A nanobody against the glutamine transport protein GlnQ

The target is the bacterial glutamine transport ATP-binding protein GlnQ: MSMIEVKNVTKSFGDLTVLKDFSVDFNQEGVTVLLGPSGTGKSTLLRCINALETIDSGDIIVNGLSVKEKKNLRQIRLDCGMVFQKTVLFPHLNVMQNLTMSPVKLLKMNKKEAEEKANFYLKMVGLESKAQAMHNELSGGEQQRIAIARALMMNPKALLLDEVTSALDPEMTSEVLKILETLAGEGVCMLCVTHEMQFARHVASRIIFMDKGIAAADETAENFFSVVRKENERIAKFLQFIGE

The starting nanobody, numbered sequentially rather than by an antibody scheme: EVQLVESGGGLVQPGGSLTLSCAASGFTFNQYAMAWYRQAPGKKRELVAGINIYGRTLYMDSVKGRFTISRDNAKNSVYLQMNSLRAEDTAVYYCATAFSILVSLLRDEDFIDLWGQGTLVTVSS

Folding the sequences together gives this model.
């Protein structure tokens, strides 16, 4: 059974069509990496799945719920934890408050349970000493690790990750990727837009190469890096351009 | 309010079987990985088995193939089926959680935030 079903989705912004009759299914677990040139619909696809962006036609089913039904959107956003390239922590809340607000308000979690869960994730991301910090007391890497912890507080069925390391230096990137590898080992369904090729080779089970609003390739990671790159000139050029 | 209550411990002969149960209350059980730990007299408390919400399990090496962890979310319960019991399995067994989906980190006792009171298992002739 698929966790996410994208069914014949078209999405345009004015005259620019970024998803063209696009169909794909994602399993209950596994790491899928979306690759492709900038502007080919990768981030737009994630936002459509999370119902942050409307679709023009087709449908998306998340854990059995259609994005076309307004009554489903709250639950879809709870089931999909989205982490953006630039973290948006609530600037008037400290770290603990950023982590616990949504579980208490939206999941009706008692405050003690929420704080204990937050402490767990803070320890996991190496930031237990920062529970009382404000956002301006955190580096970009620390803010990004907190954003991942915040997404996990909601016990998502799937994680949608949009270039979460692209603005980070190599050391901070390594720390974030190690967290994602841990989540992958737990069987969390993950859909990643990233150009971190060592991460993709190491943890991805599936690669989808998006080009001109379609899935130009949809393969196991092994096949993509070995066989498909030899047989697809567009993919080979892309990989050479990013230094593969 | 928030608690884990173990049951099913007792005296059993070597080679015997026993099923431990842990009932959870006061929190959203189906959202968290669960673990069984044990502590033999004079020894450090150690992880026995864990299970996450996706069904991934882990076991300490000495119990693999003999013990099975399972969960029933409708009953807010986690179980440990212990087969082929040995004298070295004699310990107090504890149900535990870290309020997380992650089972791999339950190997580190420092992540555990909730413990049951324990149930004694004695394997002796």
């Amino acid at each position: 059974m698929s966790m996410i079903e994208v069914k014949n989705v078209t999405k345009s912004f004015g005259d620019l069509t970024v998803l063209k009759d696009f169909s794909v299914d994602f399993n209950q677990e596994g790491v899928t990496v979306l690759l492709g040139p900038s502007g080919t619909g990768k981030s737009t696809l994630l936002r459509c799945i999370n119902a942050l962006e409307t679709i023009d036609s087709g449908d998306i089913i998340v854990n059995g719920l259609s994005v076309k039904e307004k009554k489903n959107l709250r639950q879809i956003r709870l089931d999909c934890g989205m982490v953006f390239q630039k973290t948006v922590l609530f600037p008037h809340l400290n770290v603990m408050q950023n982590l616990t607000m949504s579980p208490v308000k939206l999941l009706k979690m008692n405050k003690k349970e929420a704080e204990e869960k937050a402490n767990f994730y803070l320890k996991m991301v190496g930031l237990e000493s920062k529970a009382q910090a404000m956002h301006n007391e955190l580096s970009g890497g620390e803010q990004q690790r907190i954003a991942i912890a915040r997404a996990l507080m909601m016990n998502p069925k799937a994680l949608l990750l949009d270039e979460v390391t692209s603005a980070l230096d190599p050391e901070m990137t390594s720390e974030v990727l190690k967290i994602l590898e841990t989540l992958a080992g737990e069987g969390v369904c993950m859909l990643c837009v990233t150009h971190e090729m060592q991460f993709a080779r190491h943890v991805a089970s599936r690669i989808i190469f998006m080009d001109k609003g379609i899935a130009a390739a949809d393969e196991t990671a092994e096949n993509f890096f070995s066989v498909v790159r030899k047989e697809n000139e567009r993919i080979a050029k892309f990989l050479q351009f990013i230094g593969e | 309010e928030v608690q884990l209550v173990e049951s099913g411990g007792g005296l059993v002969q070597p080679g015997g079987s026993l099923t431990l149960s842990c009932a959870a209350s006061g929190f959203t059980f189906n959202q968290y990985a669960m673990a069984w730990y044990r502590q033999a007299p004079g020894k450090k408390r150690e992880l026995v088995a864990g299970i996450n919400i996706y069904g991934r399990t882990l076991y300490m090496d000495s119990v693999k193939g003999r013990f099975t962890i399972s969960r029933d979310n409708a009953k807010n319960s986690v179980y440990l089926q212990m087969n082929s019991l040995r004298a070295e399995d004699t310990a107090v067994y504890y149900c535990a959680t870290a309020f997380s989906i992650l089972v791999s980190l339950l190997r580190d006792e420092d992540f555990i935030d909730l413990w049951g009171q324990g149930t004694l298992v004695t394997v002796s002739s």

Every structure, gain and loss described here is computed, not measured.

The way I see it, G26E/R56N/L102E is a large predicted loss for binding relative to the starting design, the first parent. In that parent, binder R56 in CDR2 forms a salt bridge with target E29, and binder L102 in CDR3 lies against target Y121, M124, L183 and E186. Binder G26 in CDR1 has no stable contact. The variant cannot be placed reliably. A charge in the largely nonpolar site of L102 is a plausible cause, although the changes are not separated.

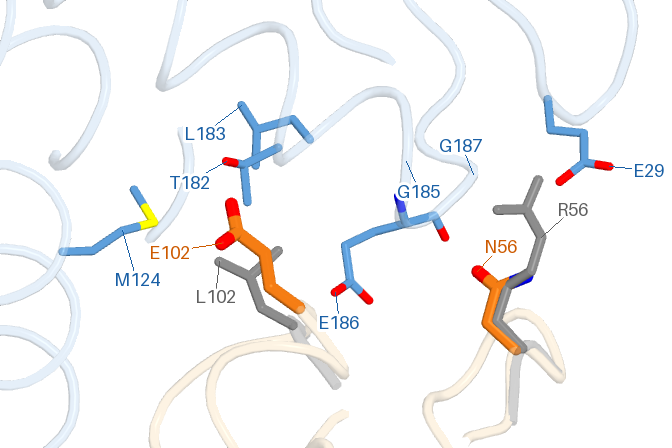
L102E and R56N on the parent's pose near target E29, M124 and L183, with old side chains gray, new ones orange and target residues blue. Each close-up shows one of several predicted models, with close polar atoms joined by dashes; the discussion ignores those that don't recur across predictions.

Introduce Q31L/N52K/F111W and what you get is a steep decline in predicted binding. The parent's Q31 in CDR1 and N52 in CDR2 hydrogen-bond to target N155 and E186 respectively, while its F111 in CDR3 rests on target F120, K123 and M124. No dependable pose emerges. Lost hydrogen bonds or the bulkier ring could be responsible.

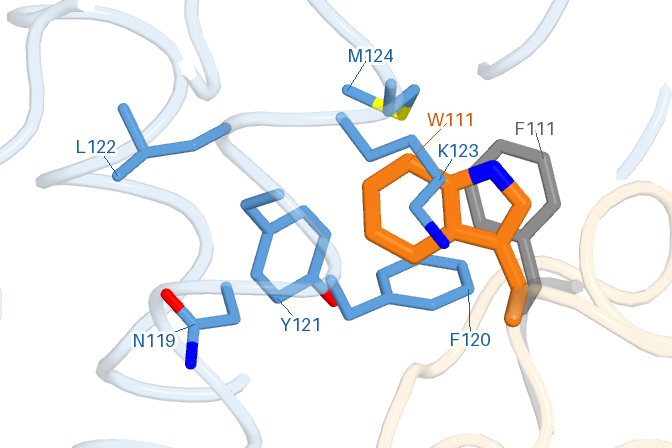
F111W laid onto the parent's pose beside target F120, K123 and M124.

Were the binder to take on L102G, the result would be a large loss of predicted binding. Glycine has no side chain to replace leucine against target Y121, M124 and L183, and the binding mode becomes uncertain. This single change suggests that the site needs filling.

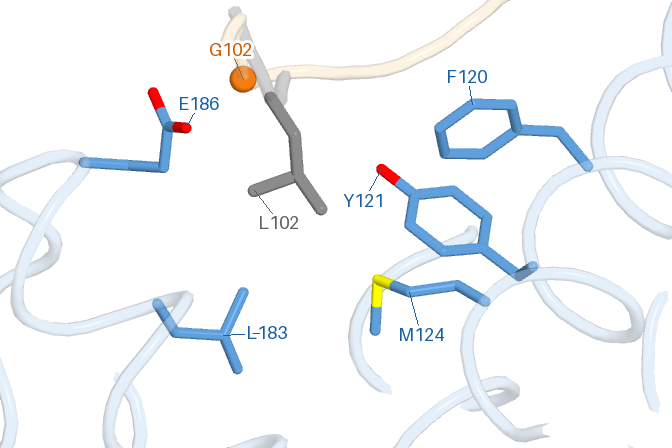
L102G among target Y121, M124, L183 and E186.

I read I101V/L102M/V103Y as a heavy loss for modelled binding. In the parent's CDR3, I101 touches target N155, and the backbones of I101 and V103 hydrogen-bond to target Y121 and E186 respectively. The variant has no trustworthy pose despite remaining hydrophobic, so shape probably matters along this stretch.

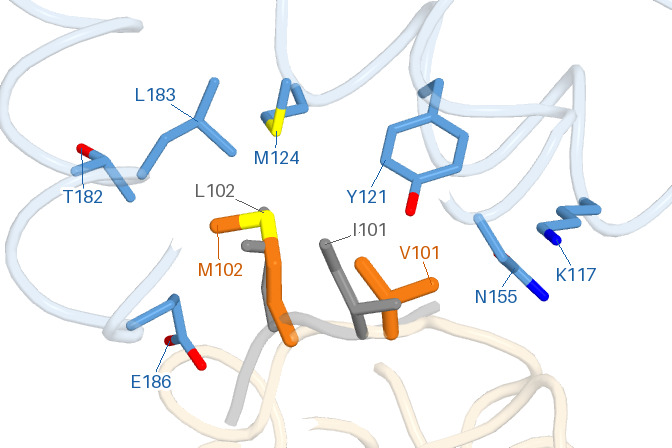
L102M and I101V with target Y121, M124, N155 and L183.

Introduce F111D and predicted binding falls sharply, leaving no clear pose. Aspartate might in principle pair with target K123, but it gives up the ring that covers target F120, K123 and M124. That surface appears to prefer a broad nonpolar partner.

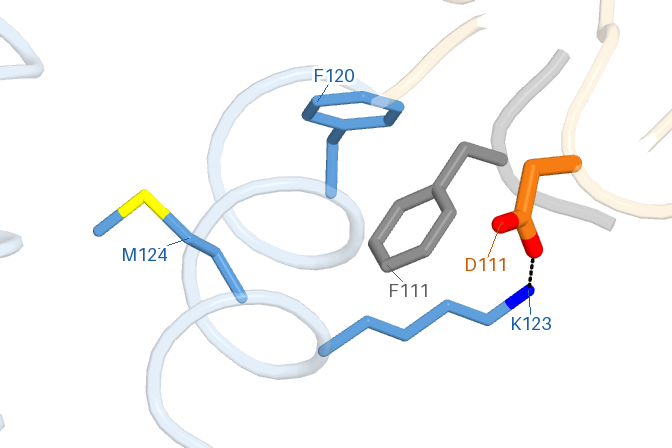
F111D facing target F120, K123 and M124.

Were the binder to take on Q31N, the expected result would be weaker binding. Binder Q31 hydrogen-bonds to target N155 through both backbone and side chain. Asparagine keeps the amide but is one carbon shorter and may not reach, though the variant's placement is too uncertain to confirm this.

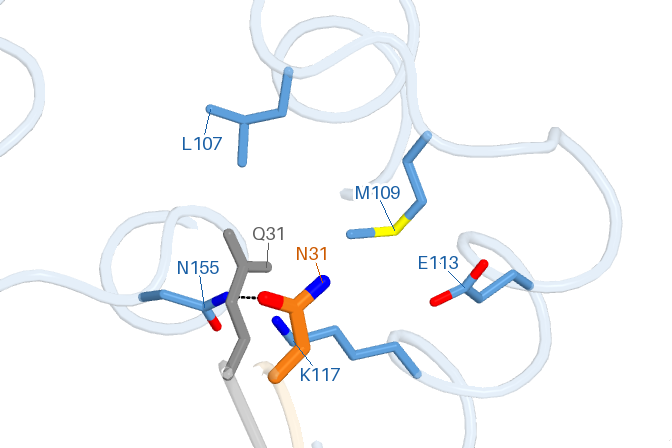
Q31N near target M109, K117 and N155.

As I see it, Q31L/S104M/L105W is a major predicted loss for binding. It removes the side-chain hydrogen bonds from binder Q31 to target N155 and from binder S104, in CDR3, to target E186. It also puts a large ring where binder L105 meets target F120 and M124. With no reliable pose, the blame cannot be divided.

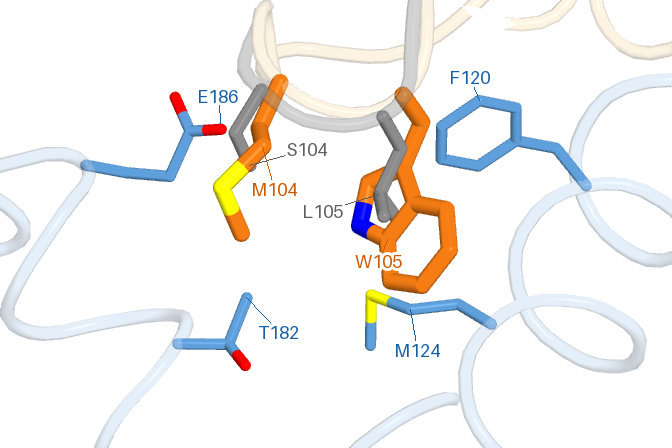
L105W and S104M beside target F120, M124 and E186.

Introduce Y54L and what you get is a decline in computed binding. Binder Y54 in CDR2 hydrogen-bonds to the backbone of target P156 and leans on target V188. Leucine can offer nonpolar contact but no hydroxyl, which may explain both the decline and the unsettled pose.

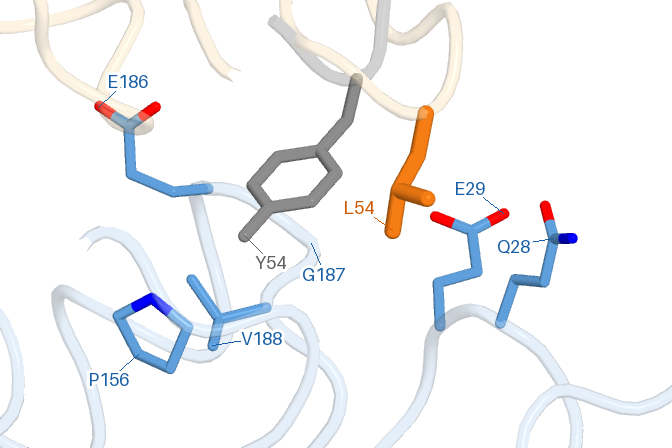
Y54L near target P156, G187 and V188.

Were the binder to adopt N52T/R56K/L102G/S104L, the result would be much weaker predicted binding, with no credible pose. All the replaced residues touch target E186. L102G is already damaging alone, so this variant says little about whether threonine or lysine can stand in for their predecessors.

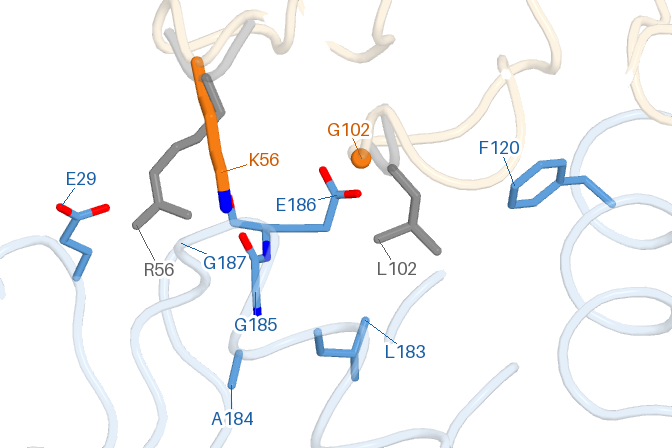
R56K and L102G laid onto the parent's pose near target E29, L183 and E186.

The way I see it, L102I is a predicted gain for binding. Leucine lies against target Y121, M124, L183 and E186, whereas isoleucine keeps E186 and meets target F120. Branching closer to the backbone may suit this site while preserving its nonpolar filling. This variant becomes the parent.

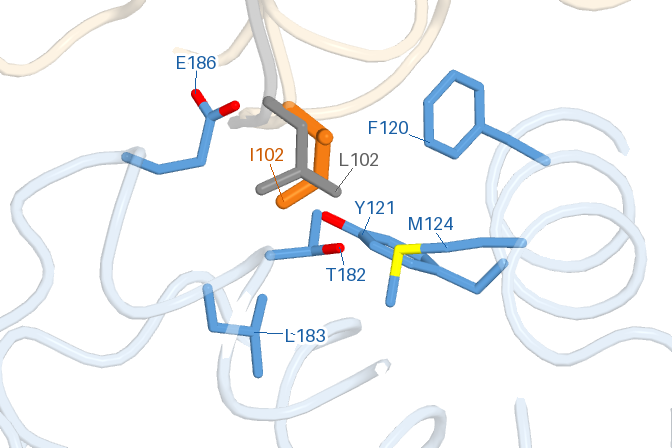
L102I among target F120, Y121, M124 and E186.

Introduce R56Y/F99N/S100F and what you get is an improvement in predicted binding, with a shifted pose. Binder Y56 gives up the salt bridge to target E29, keeps the hydrogen bond to the backbone of target G185, and lies along G185, E186 and G187. In CDR3, binder position 99 trades packing against target E113, E116 and K117 for hydrogen bonds to K117 and N155. Binder F100 replaces serine's hydrogen bond to target Y121 with a ring against K117, F120 and Y121.

Elsewhere, binder Y54 gains target K157, G187 and C189, while binder Y32 leaves target E113 and K117. The new aromatic packing is an attractive explanation, but no change is tested alone. All three are carried forward.

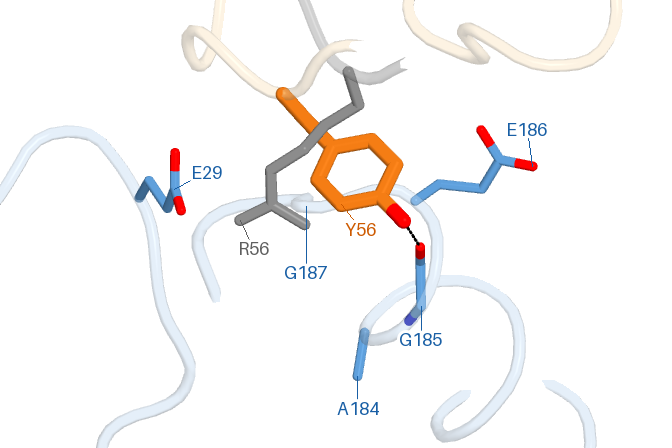
R56Y beside target E29, G185, E186 and G187.

Were this new parent to take on N30S/N99F/I102D/S104L, the result would be a severe loss of modelled binding. Binder N30 in CDR1 only grazes target K157. The other changes remove side-chain hydrogen bonds to target N155 and E186 and put a carboxylate where binder I102 meets target F120, Y121 and E186. An acid beside aromatic rings and another acid is probably unfavorable, but there is no dependable pose to check.

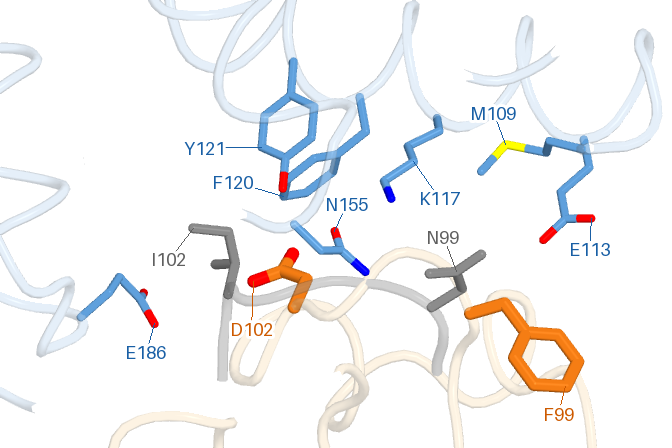
I102D and N99F laid onto the parent's pose near target K117, F120, Y121, N155 and E186.

To my eye, S104G is a large predicted loss for binding. Serine hydrogen-bonds to target E186 through backbone and side chain, while glycine scarcely reaches it. Binder F100 also loses its packing against target K117, F120 and Y121, which suggests that the serine helps hold the wider loop in position.

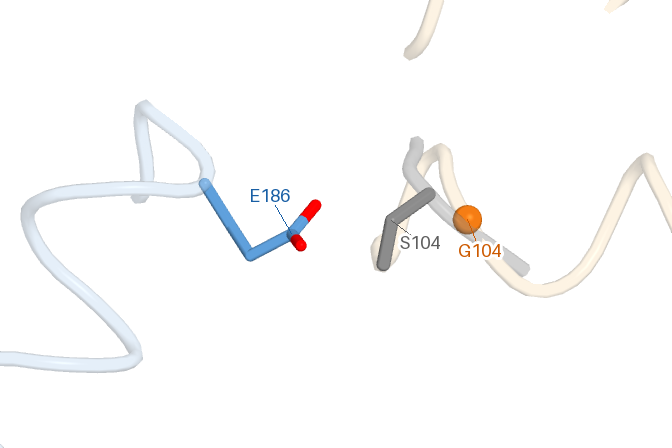
S104G next to target E186.

Introduce L105G and what you get is a sharp drop in expected binding. The leucine side chain that rests on target F120 is gone, and the variant cannot be positioned with confidence. In this parent, either lost packing or a more flexible loop could account for the drop.

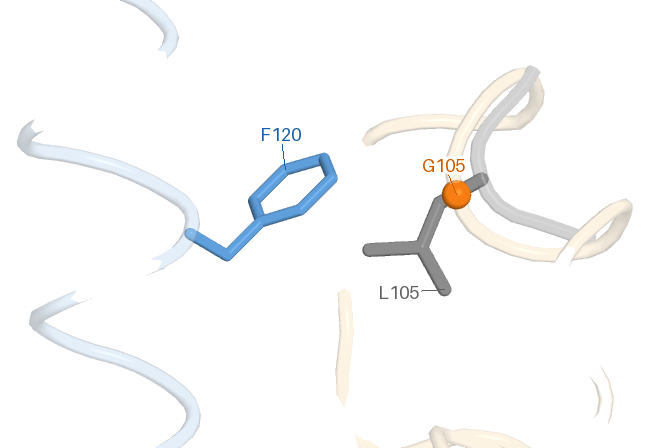
L105G next to target F120.

Were the binder to take on Y32F/Y56R/L105G/D113T, the result would be an improvement in predicted binding. Binder R56 restores the salt bridge to target E29, and D113T in CDR3 removes a negative charge close to target E113. Binder position 32 has no stable contact before or after, and G105 only brushes target F120. Binder Q31 and N52 gain hydrogen bonds to target N155 and E186 respectively, and binder I53 settles against N155. Binder Y54 loses target K157 and C189, and binder N99 loses its backbone bond to target K117.

Better charge matching may contribute, but the contacts do not explain why L105G is tolerated here when it is so costly alone. All four changes are kept.

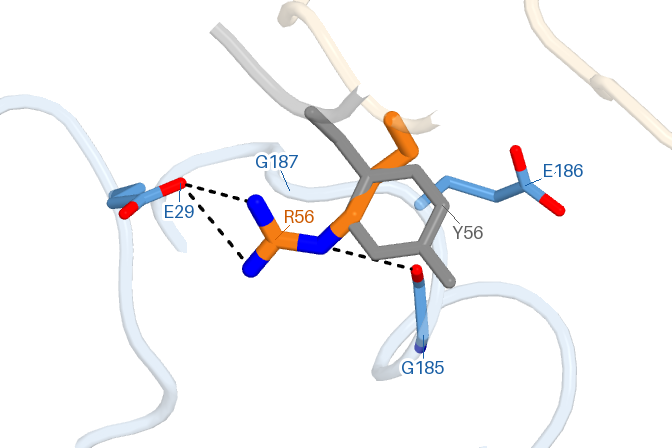
Y56R with target E29, G185, E186 and G187.

This last variant is the best overall and is predicted to bind far better than the start, from which it differs by Y32F/F99N/S100F/L102I/L105G/D113T: EVQLVESGGGLVQPGGSLTLSCAASGFTFNQFAMAWYRQAPGKKRELVAGINIYGRTLYMDSVKGRFTISRDNAKNSVYLQMNSLRAEDTAVYYCATANFIIVSGLRDEDFITLWGQGTLVTVSS

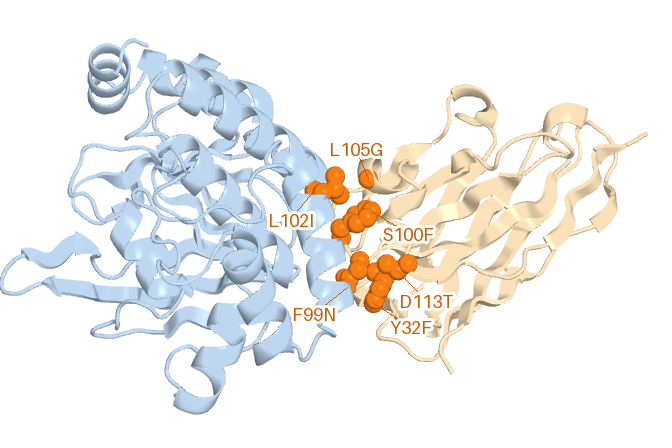
The whole final complex, with the target pale blue, the binder pale orange and side chains that differ from the start as orange spheres.

The predictions favor a binder that covers the helical surface around target F120, Y121 and M124 with well-fitted nonpolar side chains: phenylalanine at binder positions 100 and 111, and isoleucine at 102, the only gain traced to a single change. Around that patch they favor polar partners. Binder Q31 meets target N155, binder Y54 the backbone of target P156, and binder N52 and the V103 backbone target E186. Binder R56 and D108 form salt bridges with target E29 and K123 respectively. Serine at binder position 104 is also worth keeping, although it is not among the final design's main contacts.

The predictions disfavor glycine at binder positions 102 and 104, aspartate at 111, a shorter amide at 31 and leucine at 54. Acids at 102 appear only in combinations that fare badly, and glycine at 105 is a risk whose cost depends on the rest of the binder.